# A nanobody against a Bradyrhizobium DUF6894 protein

The target, from a Bradyrhizobium DUF6894 domain-containing protein: MPKYFFDHHSNTSIEIDDDGIDLPDVDAARRLALEALGQSVLDGAPRSLMGRLAIEVRDPHGPILRASATVVLEEL

The starting nanobody: DVQLVESGGGLVQPGGSLRLSCAASESISGFFIMAWYRQGPGEQRELVAVISIGSLQYYADSVKGRFTISRDNAKNMVYLLMSNLRPEDTAVYYCNRDNKGPWGQGTQVTVSS

Here is the predicted structure of the unmutated complex.
Amino acid sequence: MPKYFFDHHSNTSIEIDDDGIDLPDVDAARRLALEALGQSVLDGAPRSLMGRLAIEVRDPHGPILRASATVVLEEL
Amino acid sequence: DVQLVESGGGLVQPGGSLRLSCAASESISGFFIMAWYRQGPGEQRELVAVISIGSLQYYADSVKGRFTISRDNAKNMVYLLMSNLRPEDTAVYYCNRDNKGPWGQGTQVTVSS
Repeated sequence: MPKYFFDHHSNTSIEIDDDGIDLPDVDAARRLALEALGQSVLDGAPRSLMGRLAIEVRDPHGPILRASATVVLEEL
Repeated sequence: DVQLVESGGGLVQPGGSLRLSCAASESISGFFIMAWYRQGPGEQRELVAVISIGSLQYYADSVKGRFTISRDNAKNMVYLLMSNLRPEDTAVYYCNRDNKGPWGQGTQVTVSS
């Protein structure tokens, strides 16, 4: 069963995933990375967290993909 | 530690359906994933389905199109709806938070003609 690790990056912190998640394949890991990125945006909203957010996915051999977004709030 | 109790297993004929339930001892609303695993006779425990906090679903190839995972955060429940069951689906089924302990007792599913 493949295991994937989801590290959370922001301008203020890096949270390393030491535990990992069992997923059926890399396509599942890709989709879950995008969901984790969206959740990071939601979790940051109460703190007005801005700038670059990223999810770096690793397998036991190392990094395999990165999903990122930039949060910008503009006064008009 | 969260405690997980599986139920809903039984003896069913090929082509039949079952709905498994997983009751959690505490809120699951913050759990990034919940999963169902199964272990057949003499086999290692294998992943069956995953459901994310946003209710996206992921399935092992062997069960795609036949099984549906769902979660009800208000009731602290995770479900596995199994349809078009085959003898190969015979196993003890477990729910878990990301292959971490503790594991429950599981629920036996037996598919036999």

The site on the target combines a loop, running from Asp19 to Pro24, with a helix that presents Ala28, Arg31, Leu32, Glu35, Ala36 and Gln39. Met1 and Lys3 lie alongside. The nanobody meets the helix mainly with CDR1 and CDR2, and the loop largely with CDR3 and framework residues Tyr37 and Leu47. Numbering is sequential along each chain, not an antibody scheme.

All structures and binding outcomes here are computed, and none has been measured. Each round makes substitutions in the incumbent, the best nanobody so far, and is judged against it.

## CDR2 and its surroundings

Round 1 changes Ser52 to Ala and Leu56 to Tyr. The predicted outcome is a loss. In the incumbent, Ser52 hydrogen-bonds to target Glu35 while Leu56 rests against that same residue. Alanine has no hydroxyl to offer and tyrosine needs more room, so either could explain why the variant finds no reliable pose.

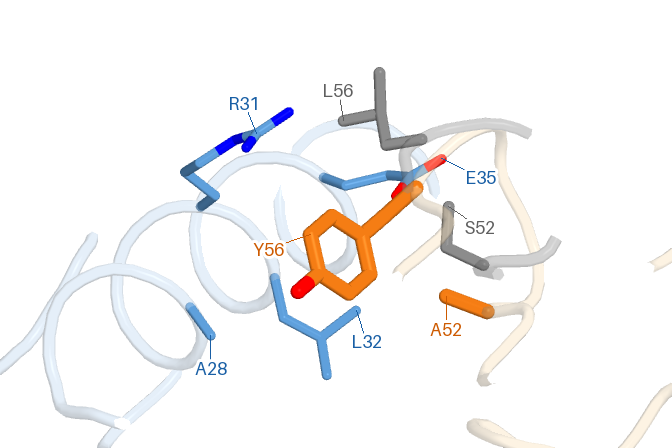
Ser52 to Ala and Leu56 to Tyr near target Arg31, Leu32 and Glu35, with old side chains gray, new ones orange and target residues blue. Throughout, dashed lines are the polar contacts of just the one model drawn; the text counts only contacts that most of the models share.

Round 2 brings Val50 to His and Ile53 to Leu, which together are expected to impair binding. Val50 makes a nonpolar contact with target Leu23, whereas Ile53 only grazes Glu35 and Gln39. The variant's placement is uncertain. A larger, polar histidine beside Leu23 is the likelier culprit, though it is not tested alone.

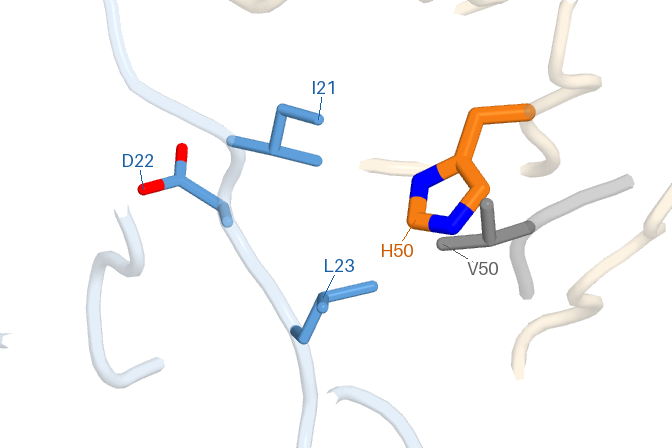
Val50 to His beside target Ile21, Asp22 and Leu23.

Round 3, Tyr58 to Ser with Asp98 to Ile, is a computed regression. Tyr58 spreads its ring over target Pro24, Ala28, Arg31 and Leu32 and hydrogen-bonds to the Leu32 backbone, while Asp98 touches target Ile21. No convincing complex emerges. Serine probably leaves much of the ring's patch uncovered, but the isoleucine may contribute too.

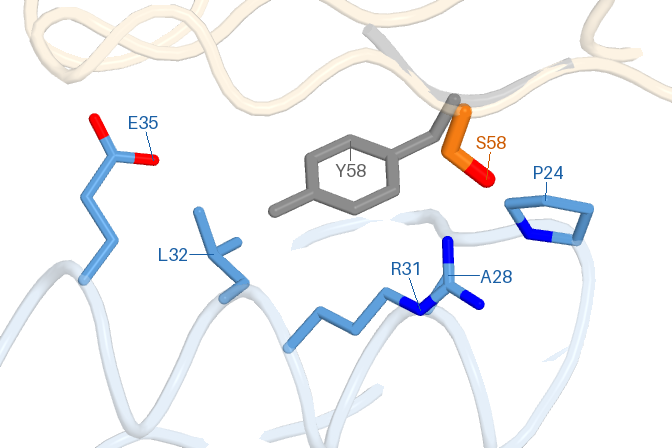
Tyr58 to Ser, laid onto the incumbent's pose, with target Pro24, Ala28, Arg31 and Leu32.

In round 4, after Tyr58 to Phe, predicted affinity is higher. The hydrogen bond to the target backbone goes with the hydroxyl, but the ring keeps its other partners and adds target Leu23. The binder's Leu56 also reaches target Arg31. This mostly nonpolar patch seems to value the ring more than the hydrogen bond. Phe58 joins the incumbent.

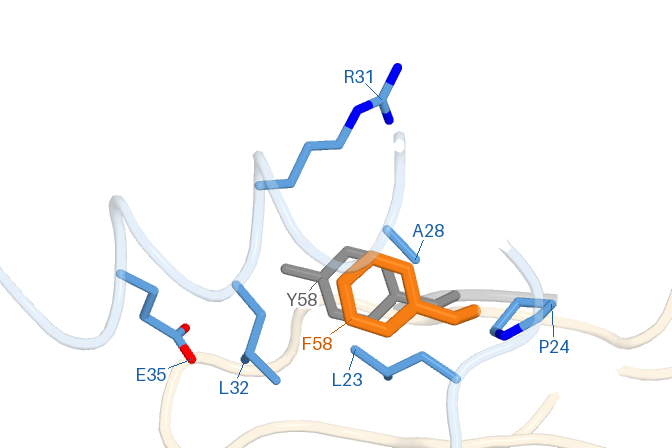
Tyr58 to Phe among target Leu23, Pro24, Ala28, Arg31 and Leu32.

Round 5 pairs Ile53 to Thr with Leu56 to Lys. By the model's reckoning, this is a much weaker binder, and it has no dependable pose. Ile53 is peripheral, but Leu56 lies along target Arg31 and Glu35. Lysine might pair with the glutamate, yet it would also bring positive charge near the arginine. Both substitutions give up nonpolar surface.

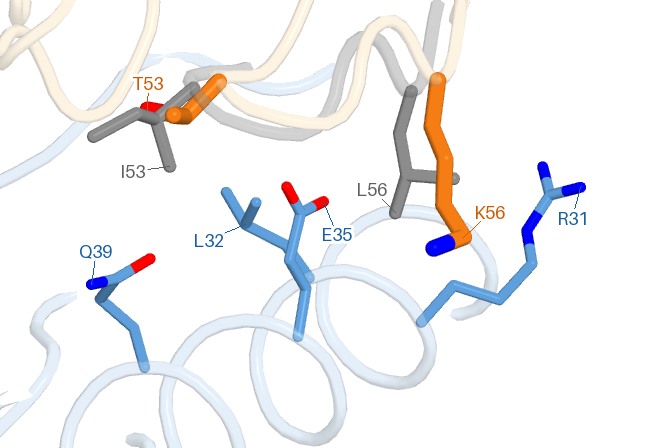
Leu56 to Lys and Ile53 to Thr near target Arg31, Glu35 and Gln39.

## The helix contacts and the loop contacts

Round 6 takes Ser52 to Val and Asn99 to Tyr, and the predicted result is a large loss. Valine cannot reproduce the serine's hydrogen bond to target Glu35. Asn99, which by now only brushes target Lys3 and Asp22, becomes a bulky ring. Without a trustworthy structure, the two effects cannot be separated.

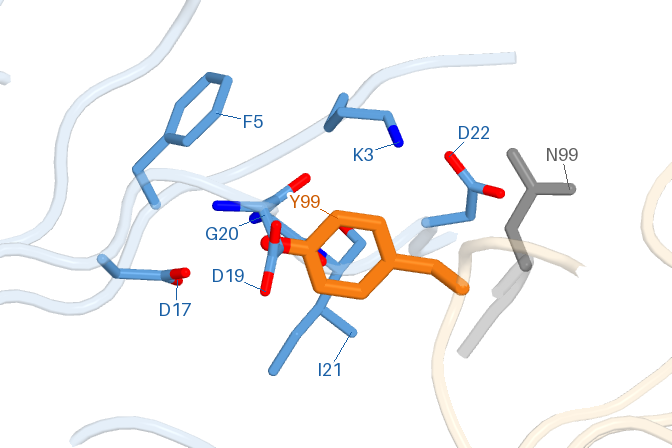
Asn99 to Tyr, overlaid on the incumbent's pose, near target Lys3, Asp19, Ile21 and Asp22.

In round 7, Phe58 to Leu and Asp98 to Trp are predicted to impair binding severely. The variant does not dock convincingly. Leucine is nonpolar but lacks the flat face that Phe58 lays between the target's loop and helix. Tryptophan, meanwhile, may be too large for the spot where Asp98 meets target Ile21.

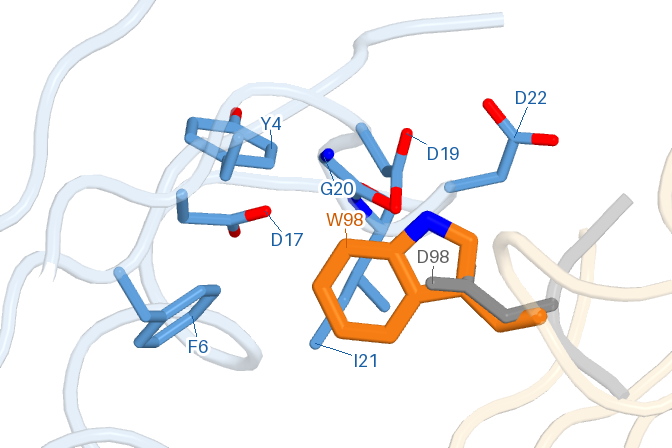
Asp98 to Trp, superimposed on the incumbent's pose, beside target Asp19, Gly20, Ile21 and Asp22.

Round 8, Phe58 to His alone, is a steep regression in the predictions. Histidine keeps a flat ring, yet no reliable pose survives. Its ring is smaller and more polar than that of either phenylalanine or tyrosine, which suggests that the patch around target Leu23, Pro24 and Leu32 needs broad hydrophobic cover.

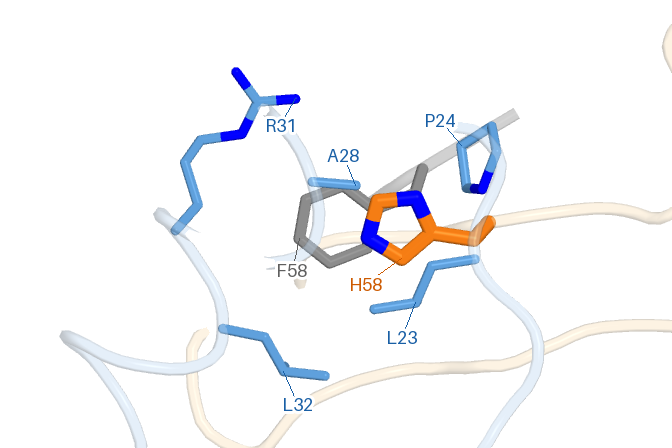
Phe58 to His with target Leu23, Pro24, Ala28, Arg31 and Leu32.

In round 9, after Ile33 to Val and Asp98 to Ser, computed affinity is higher. The shorter valine keeps target Ile21 but lets go of Leu32. Ser98 only skims target Lys3, Gly20, Ile21 and Asp22, so added packing does not explain the gain. Removing a negative charge beside an acidic loop might, although this round cannot assign the credit. Both substitutions carry forward.

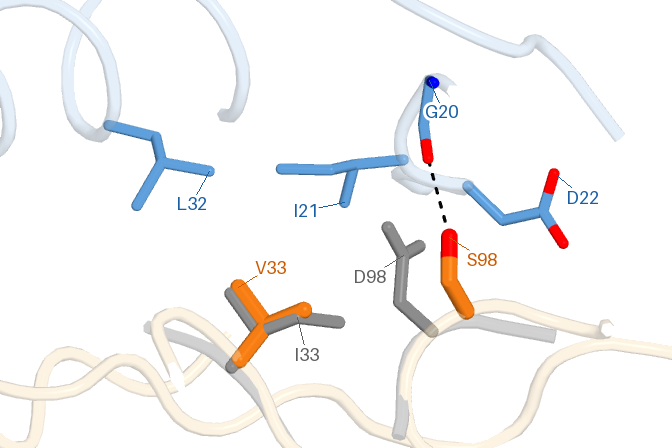
Asp98 to Ser and Ile33 to Val near target Gly20, Ile21, Asp22 and Leu32.

## The rim and the acidic loop

Round 10 combines Ile53 to Leu with Gly101 to Asp, and the model rates it a stronger binder. Like isoleucine, Leu53 just grazes target Glu35 and Gln39, and position 101 has no lasting target contact before or after. The binder's Phe32 does gain a contact with target Glu35, but the contacts offer little further explanation. Both substitutions enter the incumbent. Leu53 also appeared in round 2, which strengthens the suspicion against His50 there.

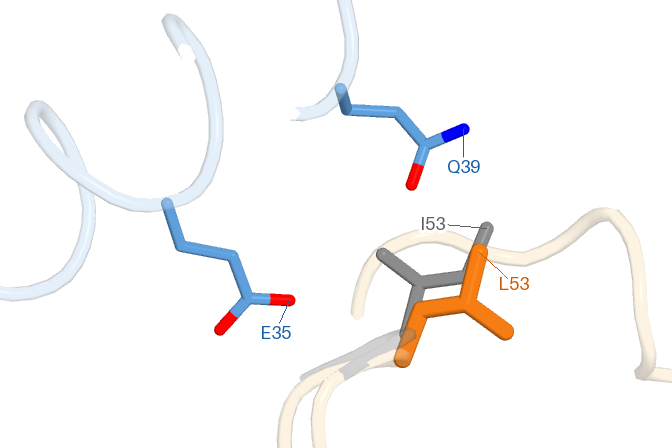
Ile53 to Leu beside target Glu35 and Gln39.

Round 11 reverts Ser98 to Asp, and the predicted outcome is a loss. In the current incumbent, Ser98 touches target Ile21 and hydrogen-bonds to the Asp22 backbone. Aspartate does both, but puts its negative charge close to that of Asp22. The binder's Asn99 gains a hydrogen bond to that residue while Tyr37 loses its packing there. Repulsion is the natural reading, and it suggests that serine helped in round 9. Ser98 stays.

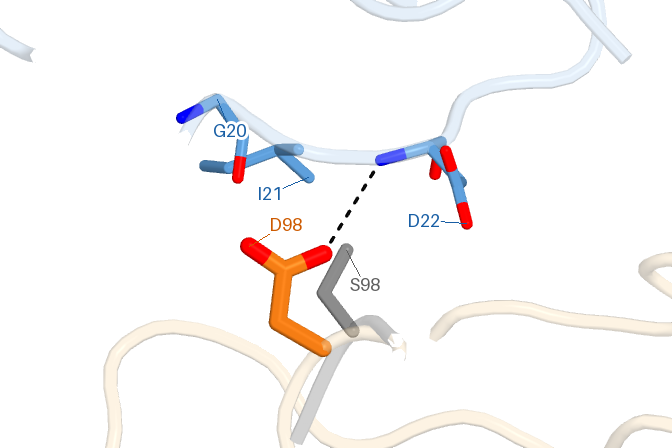
Ser98 to Asp next to target Gly20, Ile21 and Asp22.

## The nonpolar center and its neighbors

Round 12 introduces Leu56 to Phe and Tyr59 to His, which are expected to weaken binding sharply. Phe56 reaches target Leu23, Ala28, Arg31 and Leu32, and its backbone hydrogen-bonds to Glu35. His59 gives up the tyrosine's faint touch on target Pro24. Other new contacts appear, but the binder's Leu47 and Val50 lose target Leu23, and Tyr37 loses its packing against Asp22. The new ring may be intruding on Phe58's patch and shifting the nanobody.

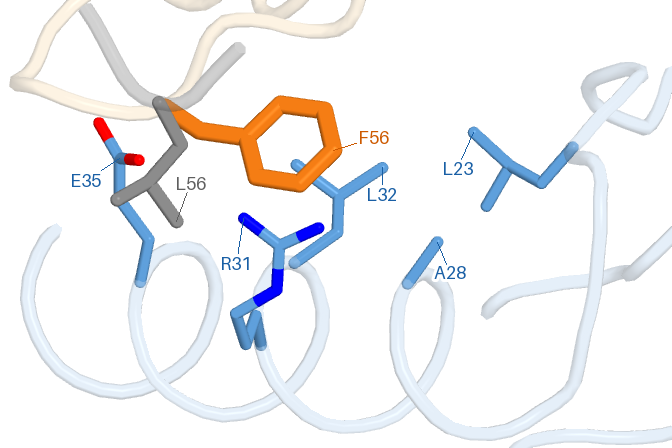
Leu56 to Phe among target Leu23, Ala28, Arg31, Leu32 and Glu35.

Round 13, Val33 to Phe with Val50 to Tyr, is a major computed regression. In the incumbent, Val33 now touches both target Ile21 and Leu32, and Val50 sits against Leu23. Putting aromatic rings in place of these compact side chains plausibly overfills the center, and the variant has no credible pose.

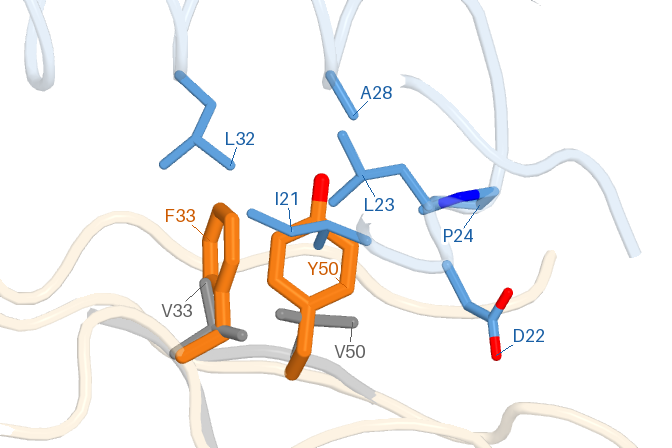
Val33 to Phe and Val50 to Tyr, laid onto the incumbent's pose, with target Ile21, Leu23 and Leu32.

In round 14, after Val33 to Leu, predicted affinity is far lower. Leucine still meets target Ile21 and Leu32, and the binder's Ser98 gains a hydrogen bond to the target's Gly20 backbone. The framework pays, however: Tyr37 loses both its hydrogen bond and its packing with target Asp22, and Leu47 loses Leu23. Since the equally large isoleucine was workable here, shape probably matters, with branching next to the backbone fitting best.

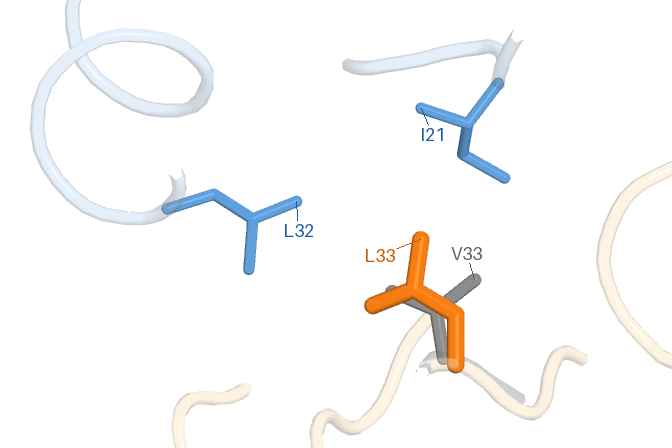
Val33 to Leu with target Ile21 and Leu32.

## Around target Glu35 and back to the loop

Round 15 changes only Ser52 to Pro, giving what the model considers a much weaker binder. Proline trades the hydrogen bond to target Glu35 for a contact with Leu32. The binder's Ser55 picks up hydrogen bonds to Glu35, but Gly54 loses its backbone bond and Phe32 its contact there, while Tyr37 stops packing against target Asp22. Proline's rigid ring probably rearranges the turn that holds the glutamate.

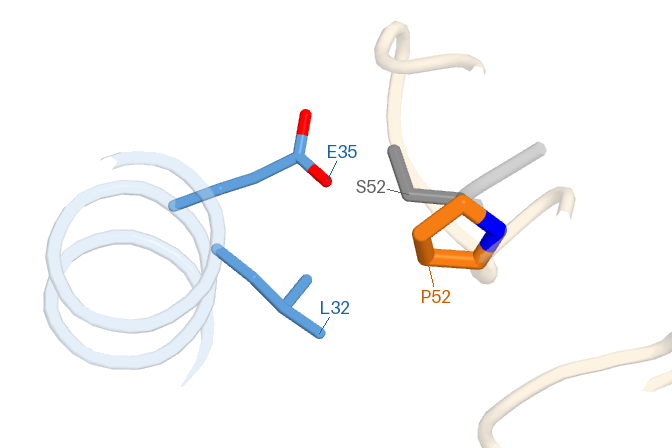
Ser52 to Pro beside target Leu32 and Glu35.

Round 16 tries Val33 to Phe with Ser98 to Pro, for a heavy predicted loss. The complex cannot be placed with confidence. Phenylalanine may again crowd target Ile21 and Leu32, while proline constrains CDR3 and has no hydrogen to donate to the target's Asp22 backbone. Either could be enough.

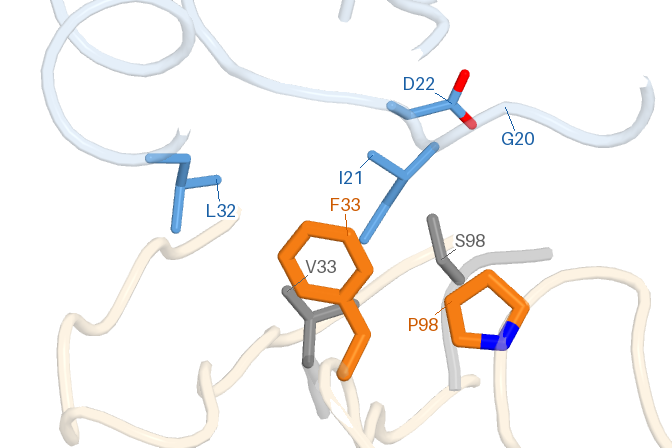
Val33 to Phe and Ser98 to Pro near target Gly20, Ile21, Asp22 and Leu32.

In round 17, Val50 to Ile and Leu56 to Phe are predicted to impair binding greatly. Though larger than valine, Ile50 makes only glancing contact with target Asp22 and Leu23. Phe56 again moves onto target Leu23, Ala28, Arg31 and Leu32, and the binder's Ser55 backbone bonds to Glu35. Meanwhile, the binder's Tyr37 and Leu47 lose their hold on target Asp22. The resemblance to round 12 implicates Phe56, without isolating it.

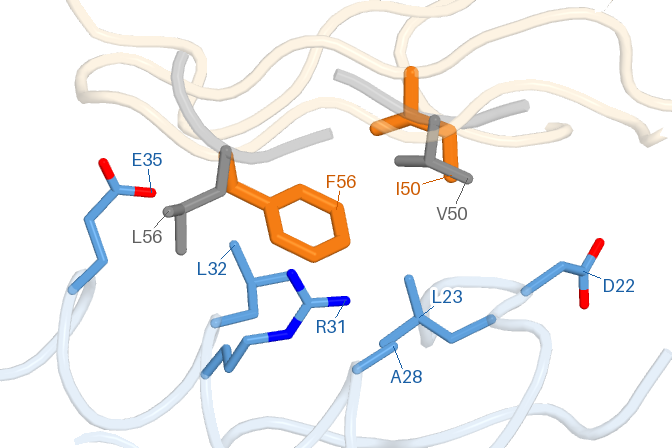
Leu56 to Phe and Val50 to Ile with target Asp22, Leu23, Ala28, Arg31 and Leu32.

Round 18, Ser52 to Lys with Phe58 to Ser, is a large regression in predicted binding. Lysine's charge complements target Glu35, but it may be too long for the serine's place. Ser58 removes the ring covering target Leu23, Pro24 and the nearby helix. No settled pose results, so the blame cannot be divided.

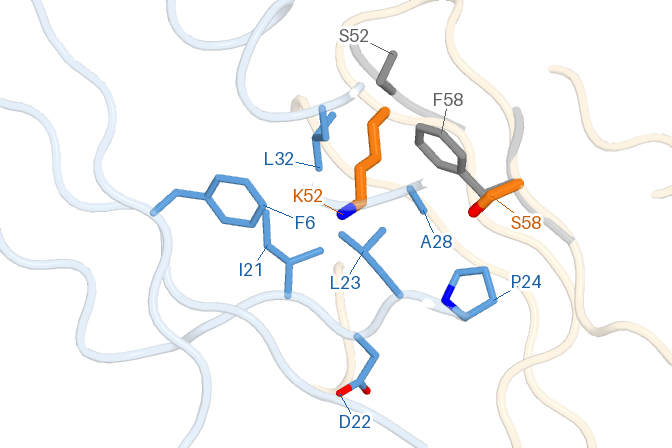
Phe58 to Ser and Ser52 to Lys, overlaid on the incumbent's pose, with target Leu23, Pro24, Ala28 and Leu32.

## What this target wants

The best design is the incumbent from round 10: DVQLVESGGGLVQPGGSLRLSCAASESISGFFVMAWYRQGPGEQRELVAVISLGSLQFYADSVKGRFTISRDNAKNMVYLLMSNLRPEDTAVYYCNRSNKDPWGQGTQVTVSS

It carries Ile33 to Val, Ile53 to Leu, Tyr58 to Phe, Asp98 to Ser and Gly101 to Asp. It is predicted to bind far better than the starting nanobody, though confidence in its interface is only moderate.

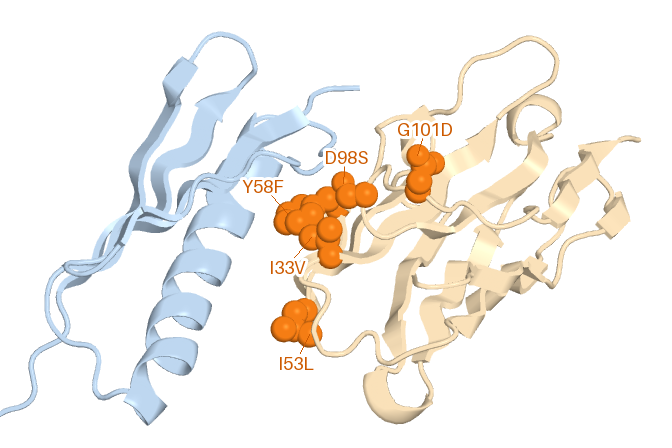
The whole final complex, with the target pale blue, the binder pale orange and side chains that differ from the start as orange spheres.

The predictions favor a closely fitted nonpolar center. Binder position 58 does best with phenylalanine across target Leu23, Pro24, Ala28, Arg31 and Leu32. Position 33 suits a compact, beta-branched residue against target Ile21 and Leu32. Val50 and Leu56 look worth keeping, although their replacements were only tested in pairs. The separate value of Leu53 and Asp101 is unknown.

Around that center, the predictions favor small hydrogen-bonding side chains: Ser52, helped by the Gly54 backbone, for target Glu35, and an uncharged Ser98 for the target's Asp22 backbone. Lys100's salt bridge to target Asp19 and Phe32's contact with the helix are also part of the final interface, but neither position was varied.

The predictions argue against a polar ring at 58, leucine at 33, proline at 52, negative charge at 98 and, less directly, extra bulk at 33, 50 or 56. They also favor preserving the framework's grip, through Tyr37 and Leu47, on target Asp22 and Leu23. Several variants that gain contacts elsewhere while loosening that grip are predicted to bind much more weakly.